# Minibinder variants against a peptidase S26 domain-containing protein

The binder covers a mixed surface on the peptidase S26 domain-containing protein of Amborella trichopoda. One part consists of strands bearing hydrophobic side chains and an accessible backbone edge. Another is a helix presenting an arginine beside a phenylalanine, and nearby loops add lysines and other polar residues. All structures and outcomes here are computed predictions, and none comes from an experiment.

Target sequence: MALVLTEFTRNKGNLIYLAHRLEYSAAISWKKYKVGEIRDDQIGDSLIKNLFQDKLTTYMHWKQGEEMASTIAGKEGTLLVRKIPLPRPTEVFVGDVVILKDPEHANDYLVRRLAAVEGYQMVSKDNNDKPFVLKKDQCWVLADNKSLSAQSSQREARDSRTFGPVTMANIIGRVIYCLCSSADHGPVQNSRFGMRDDSPVLAVELDVDEMAKVTKI

Starting binder, 94 residues: MELSQEELDKIYEKIEKRIKTGKSYLYDEETGELRELTPEEGEDELIIAVEEALANADFPDTFTVRRNLRFIIESEEGREEIDSKESLERILNA

The two are predicted to dock like this:
Amino acid sequence: MALVLTEFTRNKGNLIYLAHRLEYSAAISWKKYKVGEIRDDQIGDSLIKNLFQDKLTTYMHWKQGEEMASTIAGKEGTLLVRKIPLPRPTEVFVGDVVILKDPEHANDYLVRRLAAVEGYQMVSKDNNDKPFVLKKDQCWVLADNKSLSAQSSQREARDSRTFGPVTMANIIGRVIYCLCSSADHGPVQNSRFGMRDDSPVLAVELDVDEMAKVTKI
Amino acid sequence: MELSQEELDKIYEKIEKRIKTGKSYLYDEETGELRELTPEEGEDELIIAVEEALANADFPDTFTVRRNLRFIIESEEGREEIDSKESLERILNA
């Protein structure tokens, strides 16, 4: 009894994430049913298929922390991520919100905004630091939470200001939608190139316009 | 002040019109070469220039970032470069 309750309270974030996974699978299955691709006796199988199928061009990620708070509200939330298996400057653009492997902690992930890529010159504004050019496969990522300045905790928001440039290969996807709460859900503001690339994916994988209509009630 | 998506769409519309009615260029700071762009190339370079300007507005006070290439638009209103959030706001309000 005590072990089950303790595990339940530790996994509250995981339960919210699982609920979002189920909602996502239901949205896809409902779309297929409405267009006649499946019958009502096939909805259960579609739910299971979409919940556990690893063939979608997107996946859901549970994020923690407020590093992106001006863009992605809340301390915790579920993110829809566009998979990018070969992250190159032709696939991931300056201004995109990306998920990347933490360069300092194996098996951990960060969500940050891509601010610069290879070939960009980093020029110090009011410092004596020498300008430098990002090398091949290097990029610079930043946390968006600059407006709070969180009582001088800006340096505790781990990004390229603290760990330097990262390899582009650490990027695993672009964050395209936030499911933080019923009040704080919506598309993520990415670069214009990224938004163009992801619009058809959102329409196929998760009909965000239809989900917005459902929440009107 | 952050630019809304509606304000960004207006900026893109204004500049895209100038690209179609005028000329756009890339200036290479290292070689000094000025290359005229096709309208299609100009629209893609506009996106890059805007994203760089917005990214620089998001940097703390320690860095700016840039390519060695400058995007230049020439129209009846003169030559203009997209290099900052302030230049975007100037275009929006023009």

The binder's first two helices meet target Arg192 and Phe193, while its third strand pairs with the target backbone around Gln121 and Val123. Residues belong to the binder unless marked as the target's. Each mutant is made from the running best and compared with it.

## p.Ile47Tyr and p.Thr64Asp

Ile47, in the second helix, rests against target Arg192 and Phe193. Thr64, in the third strand, pairs with the backbone of target Val123 and touches target Lys125. With both replaced, computed binding goes down sharply, and no reliable complex emerges. Tyrosine may be too bulky, and aspartate generally suits strands poorly, but either could be responsible.

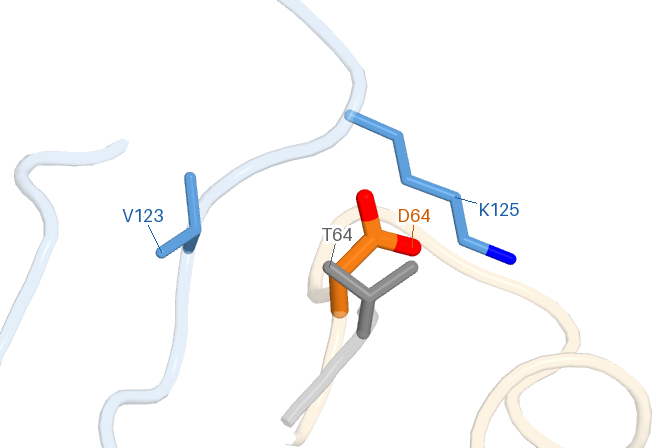
The site of p.Thr64Asp beside target Val123 and Lys125, with the old side chain gray, the new one orange and target residues blue. These views use one predicted model apiece and draw its polar contacts as dashes; the text counts only contacts that most of the models share.

## p.Glu51Gly and p.Thr62Met

Glu51, in the second helix, touches target Val94 and Ser191 and hydrogen-bonds to the backbone of target Arg192. Loop residue Thr62 shares a backbone hydrogen bond with target Lys125. This mutant is a far poorer predicted binder and cannot be placed with confidence. Glycine may loosen the helix, although its effect cannot be separated from the methionine's.

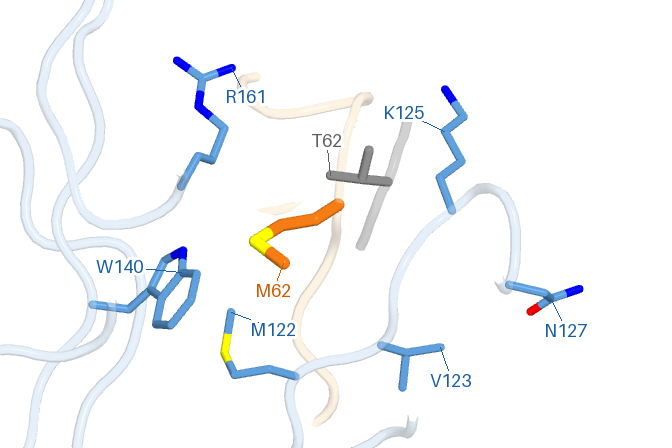
The site of p.Thr62Met, with target residues including Lys125, Trp140 and Arg161.

## p.Leu46Ala and p.Asp58Gln

Both positions lie in the second helix, where Leu46 has no lasting target contact and Asp58 forms a salt bridge with target Lys146. The pair is predicted to be helpful and becomes the running best. Ala46 stays off the interface, Gln58 only grazes target Arg113, Asp144 and Lys146, and Val65 loses its packing against target Ala116. These contacts do not explain the gain.

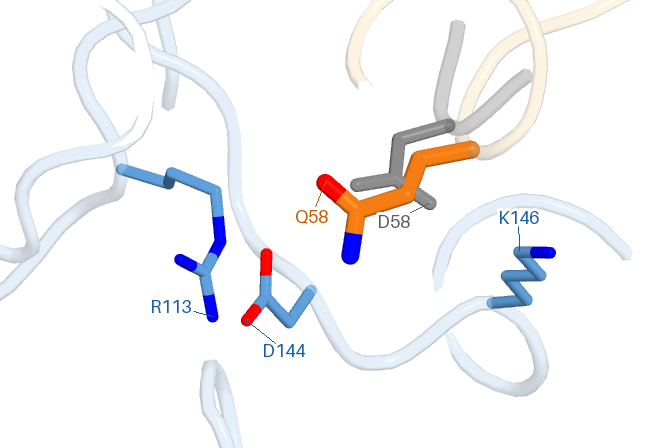
The site of p.Asp58Gln, with target Arg113, Asp144 and Lys146.

## p.Arg67Ala

Arg67 follows the third strand and, in the running best, makes no consistent contact with the target. Shortening it is computed to be unfavorable, so arginine stays. Ala67 does settle against target Tyr120, which leaves the loss without an evident cause at the interface.

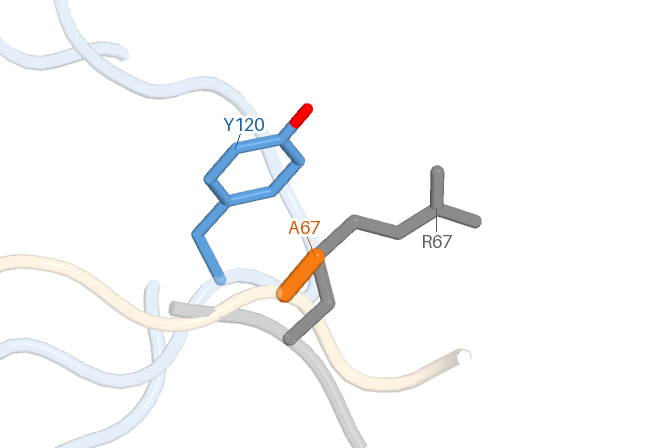
The site of p.Arg67Ala, with target Tyr120.

## p.Ile47Tyr and p.Glu51Ile

Ile47 lies against target Arg192 and Phe193, while Glu51 touches target Ser191 and bonds to the backbone of target Arg192. Together the mutations are predicted to be very harmful, leaving no dependable binding pose. Both mutants containing Tyr47 fare badly, which suggests crowding, though neither tests it alone.

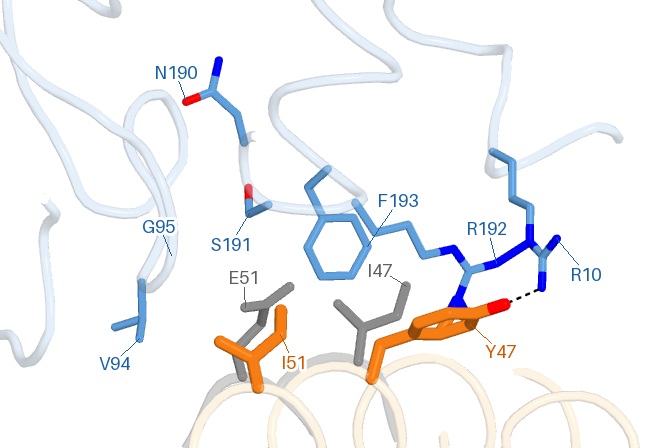
The sites of p.Glu51Ile and p.Ile47Tyr, with target residues including Val94, Ser191, Arg192 and Phe193.

## p.Ile47Leu and p.Arg67Ala

Here the isoleucine against target Arg192 and Phe193 becomes its isomer, and the largely unengaged Arg67 is shortened. Computed binding goes down steeply, and the binder's placement is uncertain. Since p.Arg67Ala alone costs less, leucine probably adds to the damage, implying that shape matters at position 47 as well as hydrophobicity.

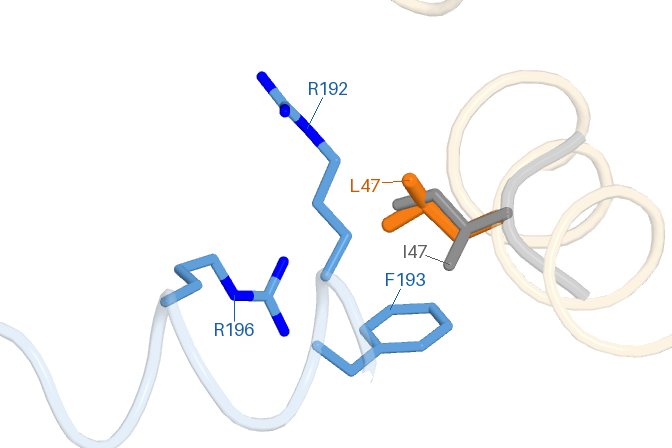
The site of p.Ile47Leu, with target Arg192, Phe193 and Arg196.

## p.Phe63Ile and p.Asn68Pro

Phe63, in the third strand, sits on target Met122 and Trp140, whereas loop residue Asn68 has no regular target partner. The pair is predicted to be harmless but offers no advantage and is not kept. Ile63 reaches the same target residues, suggesting that another hydrophobic side chain can serve, and Pro68 remains unengaged. Elsewhere, Thr62 bonds to the backbone of target Lys125 and Val65 meets target Ala116, while Glu52 loses its hydrogen bond to target Tyr120.

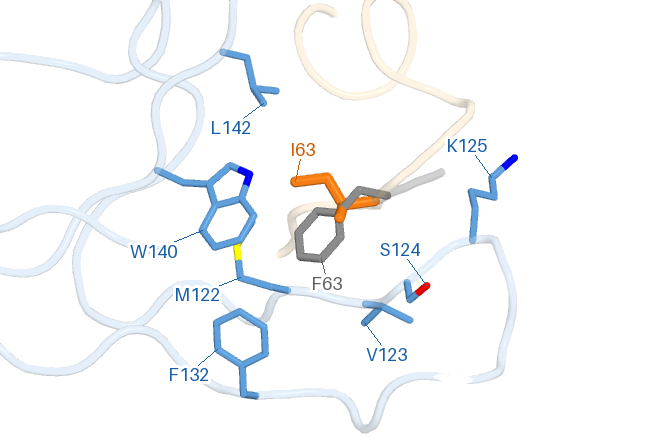
The site of p.Phe63Ile, with target residues including Met122, Phe132 and Trp140.

## p.Ala57Glu

Ala57, in the second helix, only brushes target Lys146. Glutamate here makes a poorer predicted binder. Despite their opposite charges, Glu57 forms no salt bridge with that lysine, while Phe59 gains contact with target Arg113. Neither observation accounts for the decline.

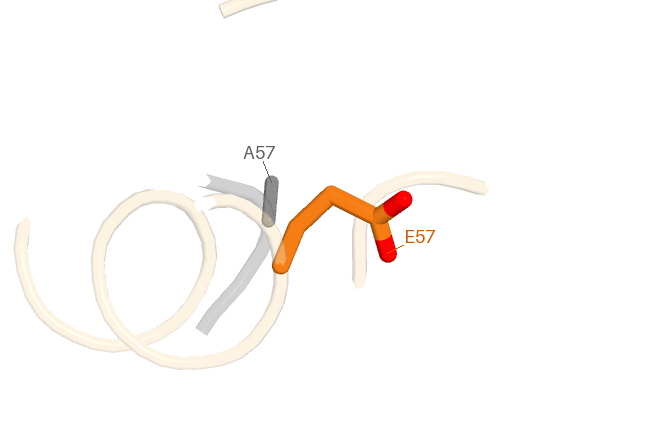
The site of p.Ala57Glu, with no target residue near enough to draw.

## p.Leu3Phe and p.Glu51Ser

Leu3, in the amino-terminal loop, lightly touches target Gln189, and Glu51 contacts target Ser191 and the backbone of target Arg192. Computed binding goes up greatly, making this the running best. The backbone of Phe3 hydrogen-bonds to target Gln189, and Ser51 fits against target Val94. Met1 now also meets target Gln189, Glu2 forms a salt bridge with target Lys146, and Gln5 lies against target Met195. Closer engagement of the amino terminus may explain the gain, but neither mutation can be credited alone.

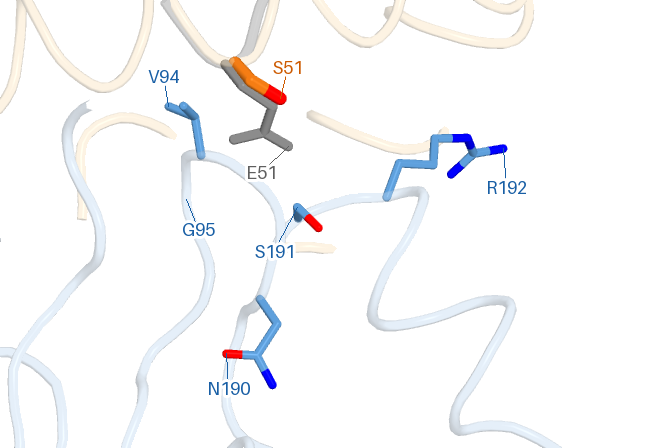
The site of p.Glu51Ser, with target residues including Val94, Ser191 and Arg192.

## p.Phe3His and p.Arg66Gln

Phe3 bonds through its backbone to target Gln189, and Arg66, in the third strand, holds target Gln121 by both backbone and side chain. The combination is computed to be strongly unfavorable. His3 scarcely reaches target Gln189, and Gln66 has no stable contact. Met1 loses its packing, and salt bridges disappear between Glu2 and target Lys146 and between Asp61 and target Arg161. Both the terminus and the strand pairing appear to loosen.

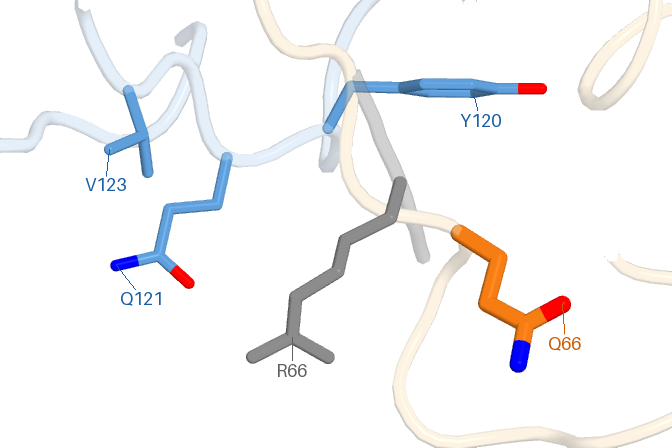
The site of p.Arg66Gln, with target Tyr120, Gln121 and Val123.

## p.Phe3Thr

This mutant changes only Phe3, with its backbone bond to target Gln189. It is a much poorer predicted binder. Thr3 makes only glancing contact there, Gln5 leaves target Met195, and Phe59 leaves target Ala115. Because the lost bond comes from the backbone, the large nonpolar ring probably acts indirectly, positioning the terminus in a way that threonine does not.

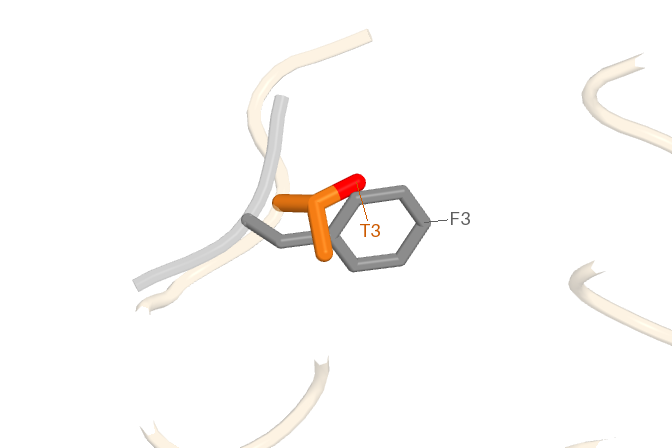
The site of p.Phe3Thr, with no target residue within drawing range.

## p.Pro60Asp and p.Arg67Ile

These loop residues flank the third strand. The backbone of Pro60 hydrogen-bonds to target Lys125, and Arg67 now leans on target Tyr120. Replacing both is predicted to be harmful. Asp60 keeps the backbone bond, but Ile67 only skims target Gly119 and Tyr120, and Phe63 loses contact with target Ser124 and Phe132. Losing proline's rigidity or the arginine side chain could shift the intervening strand.

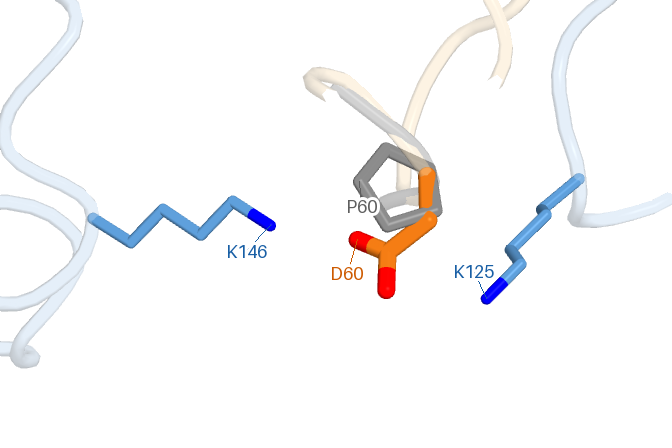
The site of p.Pro60Asp, with target Lys125 and Lys146.

## p.Ile48Met

Ile48, in the second helix, contacts target Phe193. With methionine, computed binding is essentially unchanged, and the running best stands. Met48 covers the same ring, suggesting some freedom in hydrophobic shape. Ser51 gains a hydrogen bond to the backbone of target Val94, while Glu52 parts from target Tyr120 and Phe59 from target Ala115.

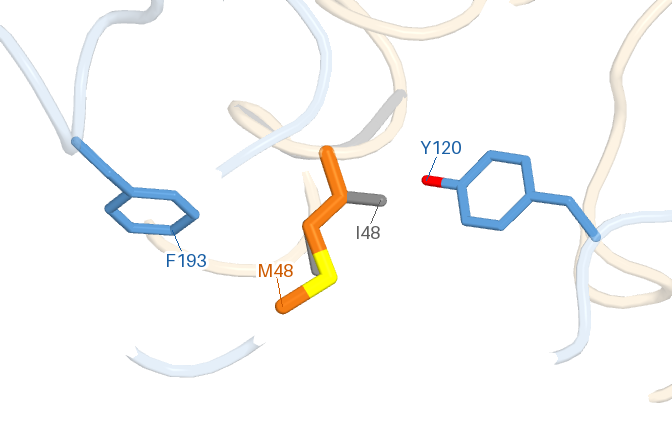
The site of p.Ile48Met, with target Tyr120 and Phe193.

## p.Met1Tyr and p.Glu2Lys

Met1 rests on target Gln189, and Glu2 pairs with the charge of target Lys146. Computed binding goes down when both change. Tyr1 finds no steady partner, and Lys2 puts a positive charge near the target lysine. Contacts also rearrange around Gln5, Gln58 and Phe59. Repulsion is a plausible cause, although the lost methionine packing may contribute.

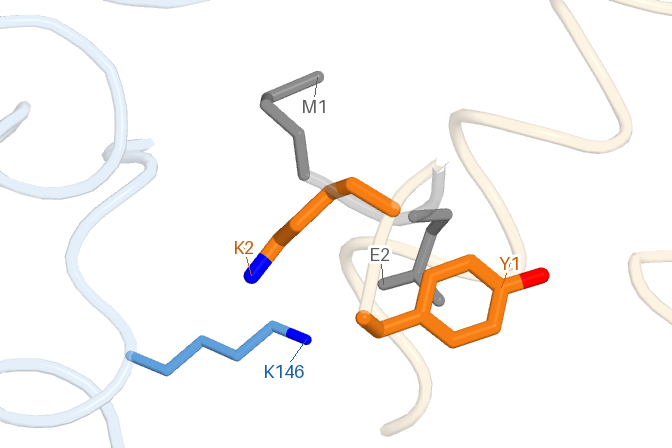
The sites of p.Met1Tyr and p.Glu2Lys with target Lys146, the old binder overlaid on the new pose.

## p.Tyr12Trp

Tyr12, in the first helix, lies against target Arg192. Enlarging its ring is computed to be highly unfavorable. Trp12 still touches the arginine, but Asp9 loses its salt bridge to it, Phe3 its bond to target Gln189, and Gln5 its contact with target Met195. The bulkier indole may displace the first helix and the terminus with it.

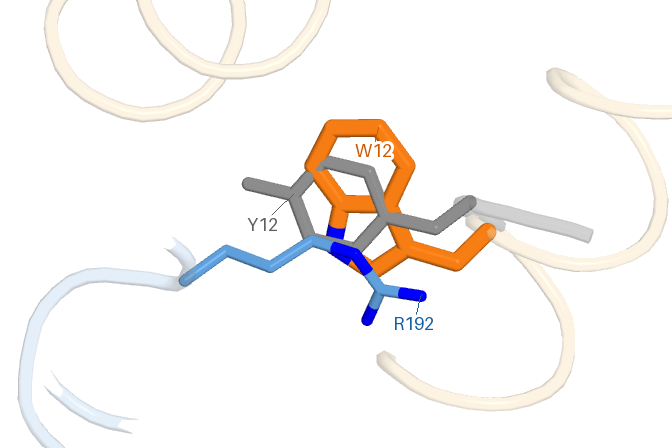
The site of p.Tyr12Trp, with target Arg192.

## p.Ala55Ile

Ala55, in the second helix, just reaches target Val94 and Ala115. The isoleucine mutant is a better predicted binder and becomes the running best. Ile55 packs against target Arg113 and Ala115, probably filling space that alanine leaves open. Phe59 trades those same residues for target Ala143, and the salt bridge from Asp61 to target Arg161 is lost.

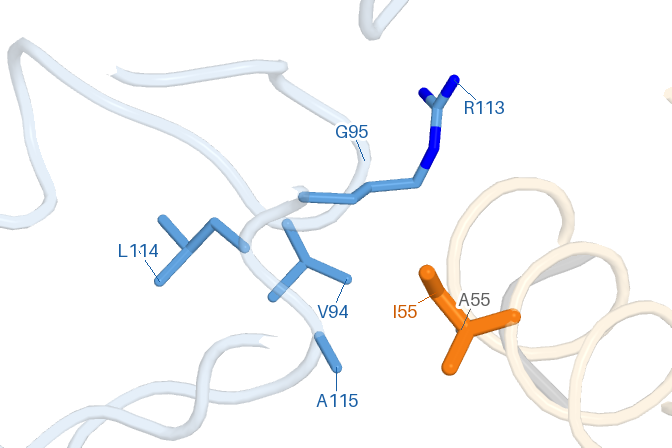
The site of p.Ala55Ile, with target residues including Val94, Arg113 and Ala115.

## p.Gln5Ser

Gln5, in the first helix, touches target Met195. Serine is predicted to be about neutral and is not carried forward. Ser5 only grazes target Gln189, and Phe3 loses its backbone bond to that residue. Neither this bond nor the methionine contact therefore seems essential.

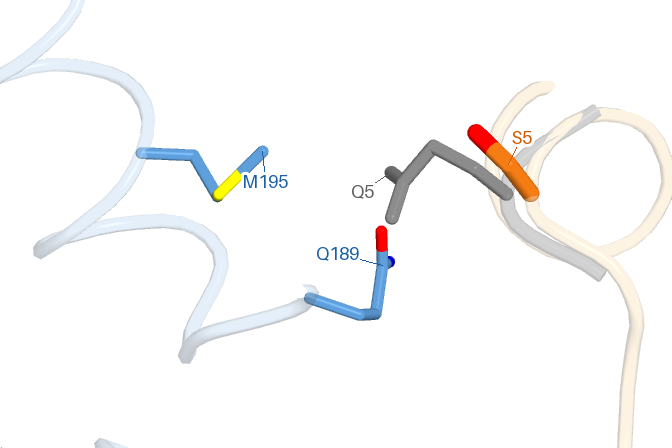
The site of p.Gln5Ser, with target Gln189 and Met195.

## The design with p.Leu3Phe, p.Leu46Ala, p.Glu51Ser, p.Ala55Ile and p.Asp58Gln

The overall best design carries these five mutations. It is a far better predicted binder than the start, and its interface is modelled with confidence.

Final sequence: MEFSQEELDKIYEKIEKRIKTGKSYLYDEETGELRELTPEEGEDEAIIAVSEALINAQFPDTFTVRRNLRFIIESEEGREEIDSKESLERILNA

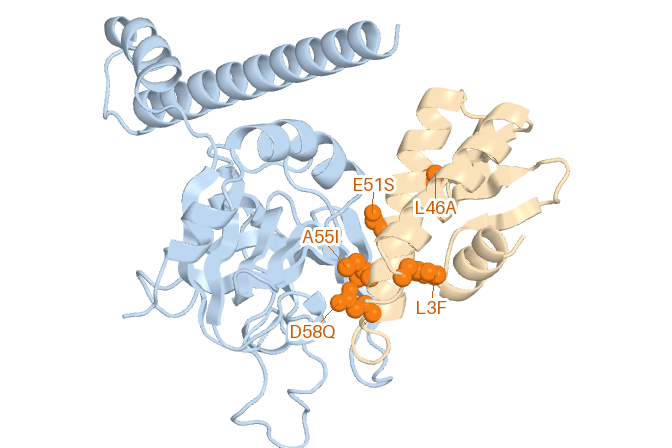
The whole final complex, with the target pale blue, the binder pale orange and side chains that differ from the start as orange spheres.

At target Arg192 and Phe193, the predictions favor close helical packing, with isoleucine at 47, tyrosine at 12 and either isoleucine or methionine at 48, alongside the Asp9 salt bridge. Against target Arg113 and Ala115, they prefer a larger hydrophobic residue, isoleucine, to alanine at 55. They also favor phenylalanine at 3 and, on evidence from paired mutations, a small serine at 51, an acidic residue at 2, and Ala46 with Gln58.

Along the target's strand edge, the favored designs keep Thr62, Thr64 and Arg66 for backbone pairing, a hydrophobic side chain at 63 and arginine at 67. The predictions argue against Thr3, Trp12, Glu57 and Ala67 individually. Less directly, they warn against reshaping Ile47, placing glycine or isoleucine at 51, disturbing the paired strand, or bringing a positive charge near target Lys146.